Substitutions in a nanobody against ribosomal protein bS20

The target was small ribosomal subunit protein bS20.

Target sequence: MSTKSAEKRERQNEKRRMRNRAAKSAIRTSVKKFKAAIEAGDKATAETTMQRSFKLIDTAANKGILHRNTASRTKSRLHAHFNKMNAASAQ

Starting nanobody, numbered sequentially along the chain: QVQLQESGGGLVQPGGSLRLSCAASGSVSSIFFEGWYRQPPGKQREWVATITSGGSTFYADSVKGRFAISRDNAKNTVYLQMNDLKPEDTAVYYCNAYANRRSSWGQGTQVTVSS

Co-folded model of the target and the binder:
Amino acid sequence: MSTKSAEKRERQNEKRRMRNRAAKSAIRTSVKKFKAAIEAGDKATAETTMQRSFKLIDTAANKGILHRNTASRTKSRLHAHFNKMNAASAQ
Amino acid sequence: QVQLQESGGGLVQPGGSLRLSCAASGSVSSIFFEGWYRQPPGKQREWVATITSGGSTFYADSVKGRFAISRDNAKNTVYLQMNDLKPEDTAVYYCNAYANRRSSWGQGTQVTVSS
Repeated sequence: MSTKSAEKRERQNEKRRMRNRAAKSAIRTSVKKFKAAIEAGDKATAETTMQRSFKLIDTAANKGILHRNTASRTKSRLHAHFNKMNAASAQ
Repeated sequence: QVQLQESGGGLVQPGGSLRLSCAASGSVSSIFFEGWYRQPPGKQREWVATITSGGSTFYADSVKGRFAISRDNAKNTVYLQMNDLKPEDTAVYYCNAYANRRSSWGQGTQVTVSS
């Protein structure tokens, strides 16, 4: 096996690690915006950031960046927050 | 706009079962998620269960393991199968659809669990 093959593999591993970090950071940022919108009672922003968060989480799960169970639990928690706000605003 | 029509409520003994139905019409392709809420006598409306357009389901802790939400896309109808019913489940049950940044609500169907 040539040293050029090992160097290519290491360079691709580093790109993968950076991609995974970026994906997780984007999820954390989007979820933070969602929680802030929930606290502020901003239903429109909460809906938009929840949809964004779901898309990011699903993409990360499909690429193996997140475990399937982690993705499912995270989406469940976000949805529960939105649904509680949705119930309160109906009153 | 989405219009919702609930059915399937009634009087049932503790431990019994009921299946609620919610037929949706109008702009049904824009629905992001659908679900069930309930309003017990003298209390605020509370969330029960949700199903997303992608088929994910979520439940309140008080009903988890006893209730099951499902959807028939061909009929644009969401179901809530309620098993092992308890007096605490007595409420008016409301169907909800979230679409185009707005909630649509049905008229409600009464569920009474009493011996």

All structures and outcomes described here were computed predictions, and none was confirmed by experiment.

Step 1 made p.Arg101Thr in CDR3, where the binder's arginine formed a salt bridge with target Glu47 and a hydrogen bond to the backbone of target Ala44. Introduced into the starting design, the substitution was predicted to be neutral for binding, and that design remained the parent. Threonine rested against target Ala44 and made a backbone hydrogen bond with Glu47, suggesting that the salt bridge was dispensable.

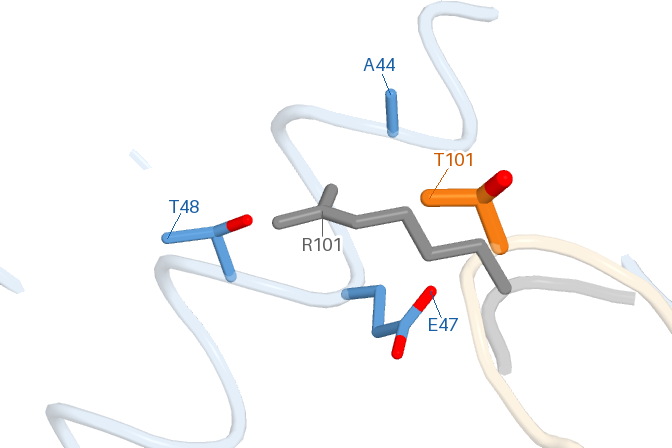
The p.Arg101Thr site, with the old side chain in gray, the new one in orange, and target Ala44, Glu47 and Thr48 in blue. In every panel, a dashed line is a polar contact in that particular model; the text goes by what most predictions agree on, which may be fewer bonds.

Step 2, p.Phe32Ile, replaced a CDR1 ring that lay against target Gln51. It likely made the binder tighter than the parent, and the variant became the new parent. Isoleucine leaned on target Glu47, while binder Tyr37 gained packing against target Asn86 and binder Tyr98 against target Lys43. The smaller side chain may have let the binder settle more closely onto the helices.

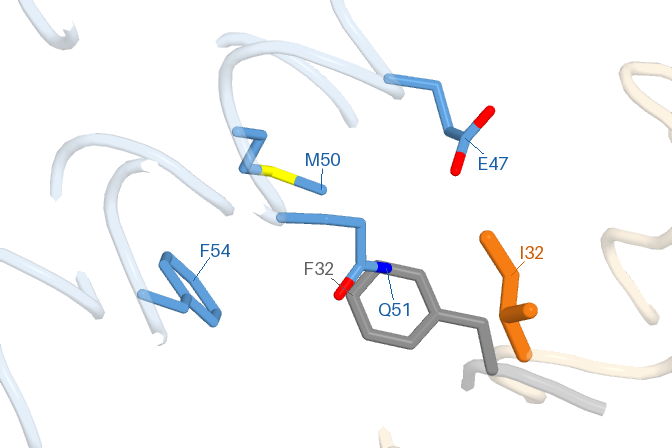
The p.Phe32Ile substitution beside target Glu47, Met50, Gln51 and Phe54.

Step 3 was p.Tyr98Asn, at a CDR3 tyrosine that contacted target Lys43, Glu47 and Phe82. This variant's predicted binding was weaker than the parent's, and it was dropped. Asparagine only grazed those residues and target Asn86. Although binder Ile32 picked up target Gln51, binder Trp47 lost target Ala80 and binder Thr50 lost its hydrogen bond to target Asn83. A short amide probably could not fill the space the ring had occupied.

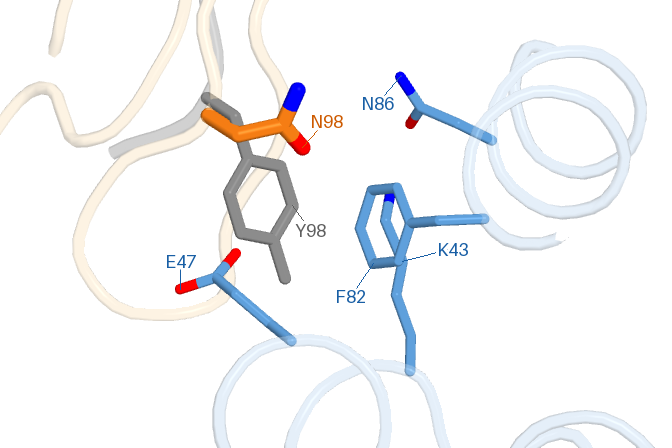
The p.Tyr98Asn substitution among target Lys43, Glu47, Phe82 and Asn86.

Step 4, p.Ser103Thr, altered a CDR3 serine that hydrogen-bonded to target Asn86. In this binder it was a large predicted setback, so serine stayed. The variant could not be placed reliably on the target, leaving its contacts unknown. Threonine keeps the hydroxyl but adds a methyl group, which may have crowded the site or turned the hydroxyl away.

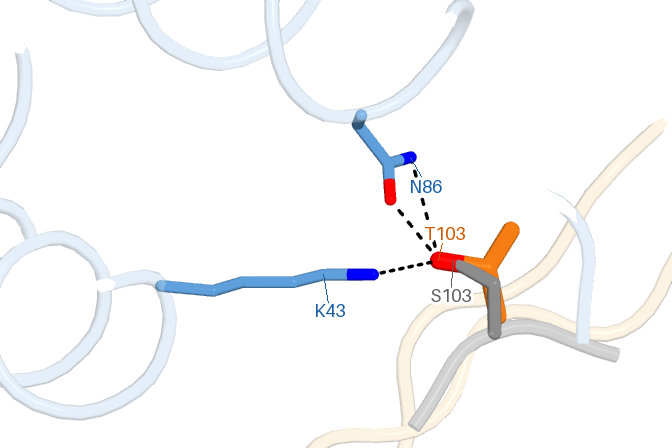
The p.Ser103Thr substitution near target Lys43 and Asn86.

Step 5 combined p.Thr50Ser + p.Ser53Asn in CDR2. Binder Thr50 had touched target His79 and hydrogen-bonded to target Asn83, whereas binder Ser53 had no consistent partner. The pair was expected to give a tighter binder than the parent, and both substitutions were carried forward. Ser50 kept the threonine's contacts and added a hydrogen bond to target His79, while Asn53 found no lasting contact. The added bond was a plausible cause, but neither substitution was tested alone.

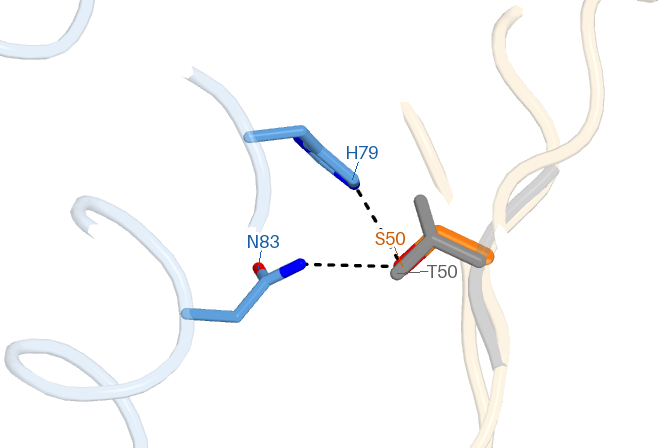
The p.Thr50Ser substitution with target His79 and Asn83.

Step 6 made p.Phe33Met in CDR1, where the ring sat against target Met50, His79 and Phe82. Binding of this variant was computed to be weaker than that of the parent, which was retained. Methionine reached the same residues, so the contacts did not explain the loss. A flat, rigid ring may suit the target's aromatic side chains better than a flexible chain does.

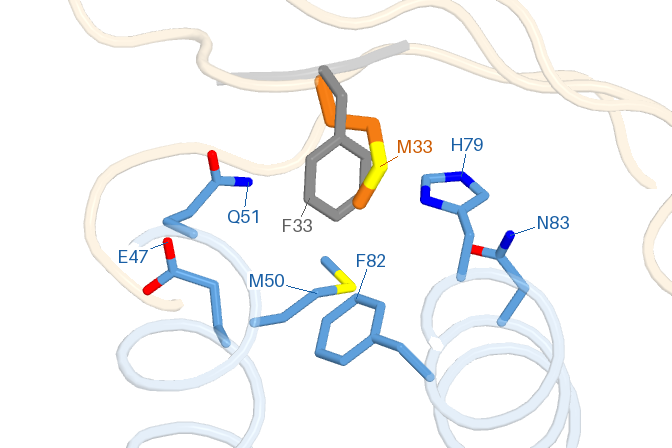
The p.Phe33Met substitution amid target residues including Met50, His79 and Phe82.

Step 7, p.Phe58Leu, changed a CDR2 ring that covered target Phe54, Lys75, Ser76 and His79. Its introduction was a major setback for modelled binding, and phenylalanine was kept. Leucine held these contacts except for Ser76. Elsewhere, binder Tyr98 gained a hydrogen bond to target Glu47, but binder Tyr37 and Arg45 lost packing against target Asn86 and Ala90, respectively, and binder Ser50 lost its bond to target Asn83. Such scattered losses suggested that the ring helped seat the whole binder.

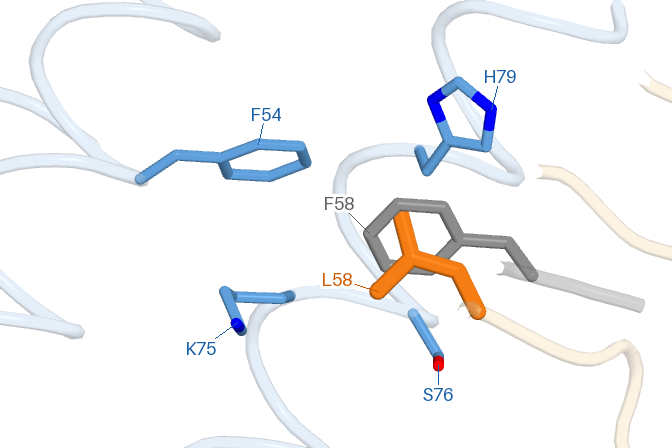
The p.Phe58Leu substitution facing target Phe54, Lys75, Ser76 and His79.

Step 8 was p.Ser50Gln, at the serine that hydrogen-bonded to target His79 and Asn83. It likely left the binder looser than the parent and was set aside. Glutamine preserved those bonds and the packing against His79, and binder Arg101 gained a hydrogen bond to target Thr48, but binder Phe58 lost target Phe54. The longer side chain may have disturbed the neighboring aromatic packing.

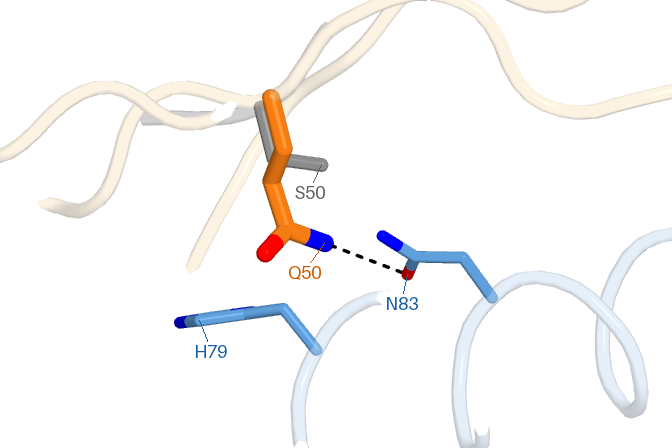
The p.Ser50Gln substitution next to target His79 and Asn83.

Step 9, p.Ile32Val, shortened a side chain that in the current parent lay against target Gln51. The variant's predicted binding was on par with the parent's, and isoleucine remained. Valine made the same contact, so the extra carbon of isoleucine appeared to contribute little.

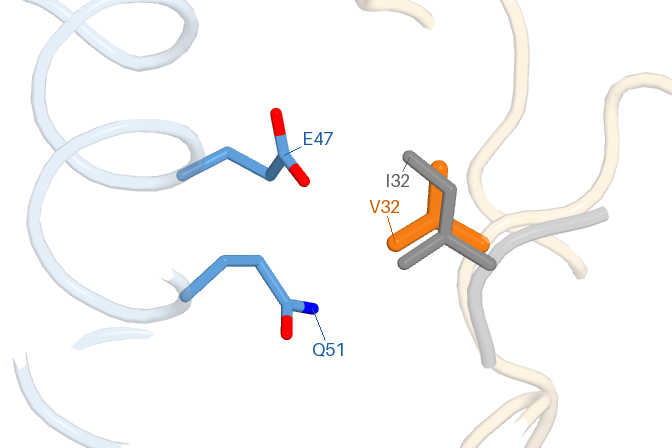
The p.Ile32Val substitution near target Glu47 and Gln51.

Step 10 paired p.Ser50His + p.Tyr98Pro. The binder's serine had bonded to target His79 and Asn83, and its tyrosine had rested on target Lys43, Glu47 and Phe82. Introduced together, the substitutions were a severe predicted setback and were discarded. No dependable bound structure emerged. Histidine might have crowded its site, and proline both removed a ring and constrained the backbone, but their effects could not be separated.

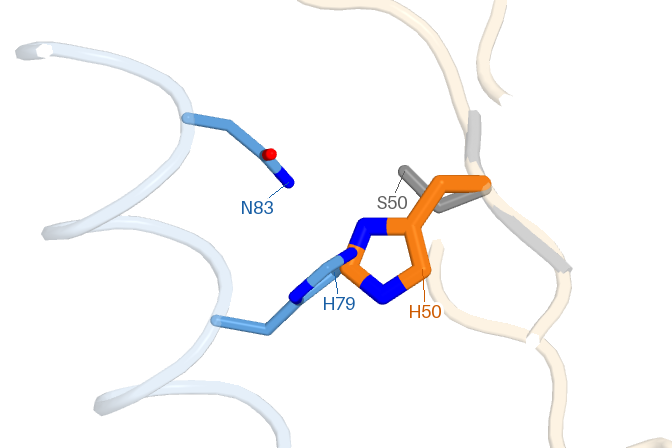
The p.Ser50His substitution, with the variant laid onto the parent's pose, beside target His79 and Asn83.

Step 11 made p.Ser56Asn + p.Arg101Lys. Binder Ser56 in CDR2 only brushed target Lys75, and binder Arg101 now lay against target Ala44. The pair likely made the binder neither tighter nor looser, and the parent stood. Asparagine remained marginal, while lysine kept target Ala44 and added a salt bridge to Glu47 and a hydrogen bond to Thr48. Polar contacts here may scarcely have repaid the cost of displacing water.

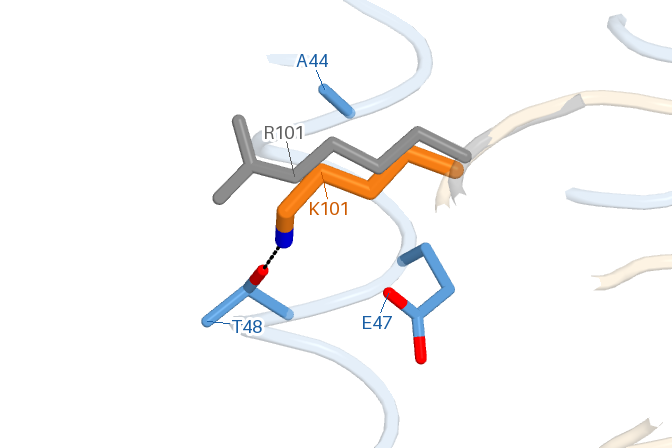
The p.Arg101Lys substitution with target Ala44, Glu47 and Thr48.

Step 12, p.Ser50Ile, replaced the serine bonded to target His79 and Asn83 with a branched hydrocarbon side chain. For this variant, predicted binding was stronger than the parent's, and it became the new parent. Isoleucine packed against both residues without hydrogen bonds. Binder Tyr98 gained a hydrogen bond to target Glu47, while binder Phe33 lost target Met50 and binder Tyr37 lost a bond to target Asn83. Compact nonpolar packing apparently outweighed the polar contacts it replaced.

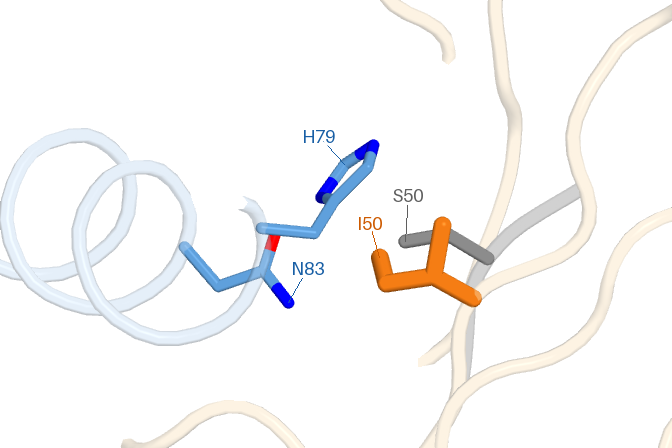
The p.Ser50Ile substitution alongside target His79 and Asn83.

Step 13 combined p.Ile32Thr + p.Arg101Ile. In this parent, binder Ile32 contacted target Glu47, and binder Arg101 skimmed target Ala44, Glu47 and Thr48. In this binder the pair was a large setback for computed binding and was not kept. The prediction gave no trustworthy placement from which to read a cause. Earlier tolerance at these positions evidently did not extend to a polar residue at 32 combined with a hydrophobic one at 101.

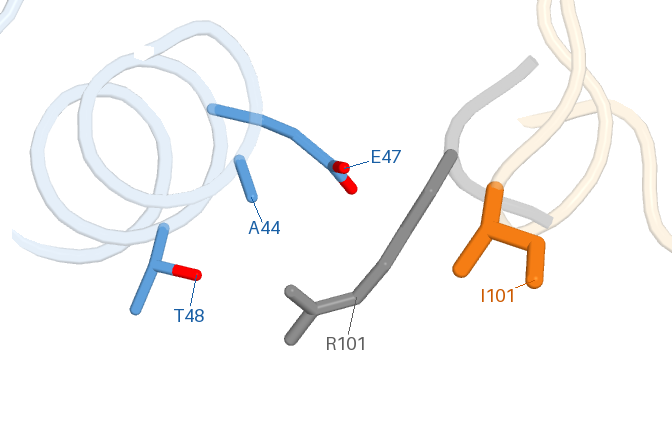
The p.Arg101Ile substitution, with the variant laid onto the parent's pose, near target Ala44, Glu47 and Thr48.

Step 14 was p.Phe58His, again at the ring contacting target Phe54, Lys75, Ser76 and His79. It was predicted to make the binder far looser than the parent and was rejected. The bound arrangement was uncertain. Histidine is aromatic but smaller and more polar, so this result and the leucine result together suggested a need for a broad, nonpolar ring.

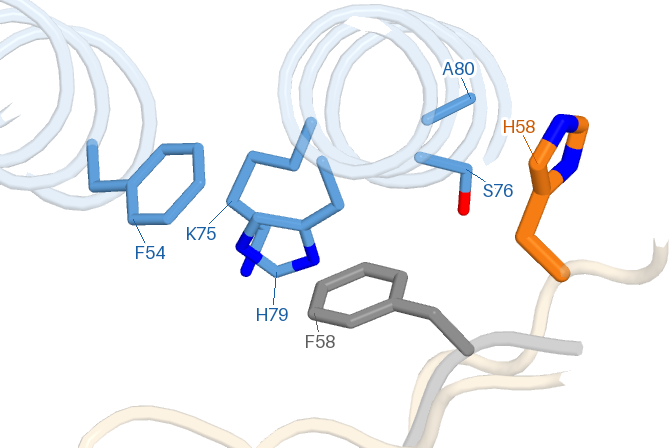
The p.Phe58His substitution among target Phe54, Lys75, Ser76, His79 and Ala80.

Step 15 made p.Ile50Thr + p.Phe58Tyr. The isoleucine had pressed against target His79 and Asn83, and the phenylalanine against target Phe54, Lys75, Ser76 and His79. This variant's modelled binding was weaker than that of the parent, which stayed. Threonine hydrogen-bonded to target Asn83 but gave up the packing, and tyrosine lost target Lys75. Binder Trp105 gained contact with target Asn86, while binder Tyr98 lost its bond to target Glu47. Reduced packing at either substituted position could have been responsible.

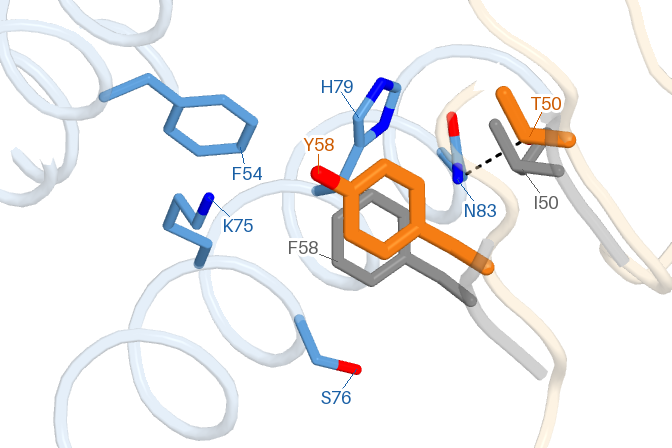
The p.Ile50Thr + p.Phe58Tyr substitutions with target Phe54, Lys75, Ser76, His79 and Asn83.

Step 16, p.Ser56Thr, changed the serine that lightly touched target Lys75. Introduced into the parent, it was predicted to be neutral and was not adopted. Threonine had no persistent contact, as expected of a peripheral position. Binder Tyr98 lost its hydrogen bond to target Glu47, which implied that this bond mattered little.

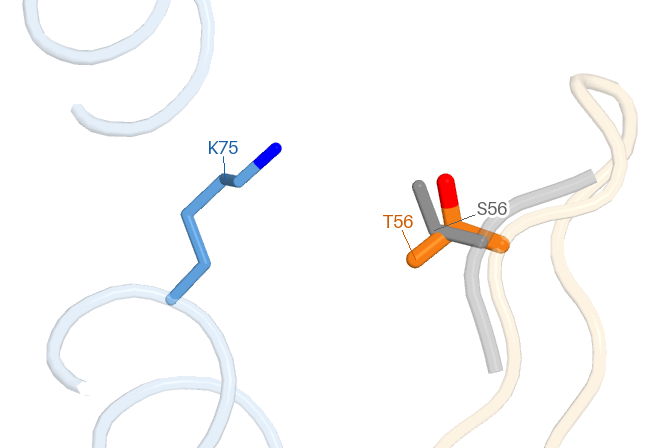
The p.Ser56Thr substitution near target Lys75.

Step 17 joined p.Phe33Leu + p.Ser103Thr. The binder's phenylalanine had lain against target His79 and Phe82, and its serine had hydrogen-bonded to target Asn86. The pair likely made the binder much looser, and the parent was retained. No reliable complex was obtained. Because p.Ser103Thr alone had done similar damage in an earlier parent, it may have sufficed here, leaving the effect of leucine unknown.

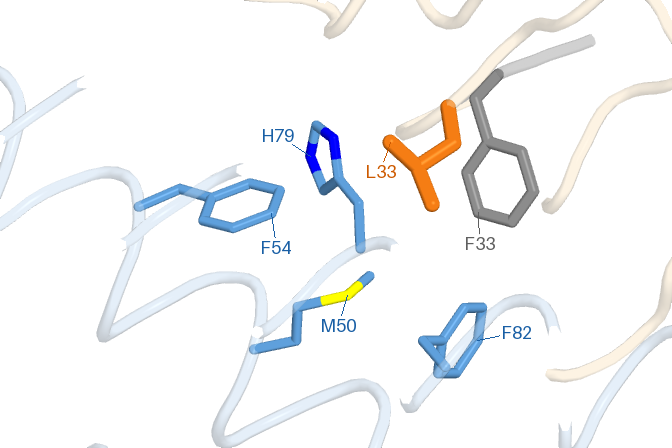
The p.Phe33Leu substitution beside target Met50, Phe54, His79 and Phe82.

The best design overall came from step 12. It carried p.Phe32Ile + p.Thr50Ile + p.Ser53Asn relative to the start, its interface was modelled with confidence, and its predicted binding was far better than that of the starting nanobody.

Final sequence: QVQLQESGGGLVQPGGSLRLSCAASGSVSSIIFEGWYRQPPGKQREWVAIITNGGSTFYADSVKGRFAISRDNAKNTVYLQMNDLKPEDTAVYYCNAYANRRSSWGQGTQVTVSS

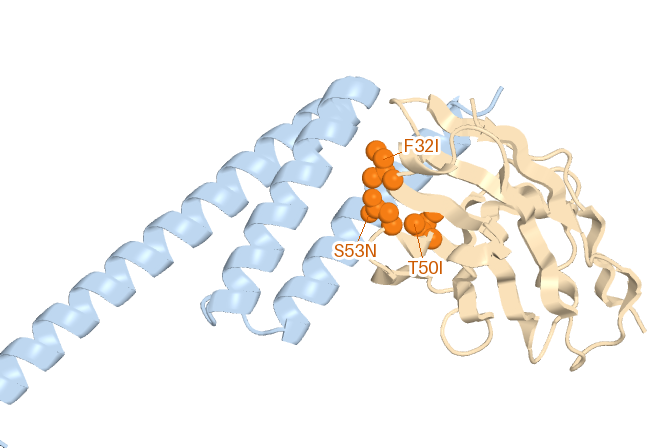
The whole final complex, with the target in pale blue, the binder in pale orange, and the side chains that differ from the start as orange spheres.

The predictions favored a binder that laid aromatic rings along the target's helices: Phe33 on target His79 and Phe82, Phe58 on target Phe54, Lys75, Ser76 and His79, and Tyr98 on target Lys43, Glu47 and Phe82. Beside those rings they favored branched aliphatic side chains, with isoleucine at binder position 50 and isoleucine or valine at 32. Target Asn86 received hydrogen bonds from binder Tyr37, Asn96 and Ser103, and at position 103 the small serine was strongly preferred to threonine. The binder's framework residues Arg45, Trp47 and Trp105 completed the interface, although they, like Tyr37 and Asn96, were never varied.

The predictions disfavored leucine or histidine at binder position 58, methionine at 33, asparagine at 98, glutamine at 50 and threonine at 103, while the substitutions tried at 56 and 101 brought no gain. On the whole, they favored keeping the rings and fitting nonpolar side chains closely over adding hydrogen bonds or salt bridges at the edge of the interface.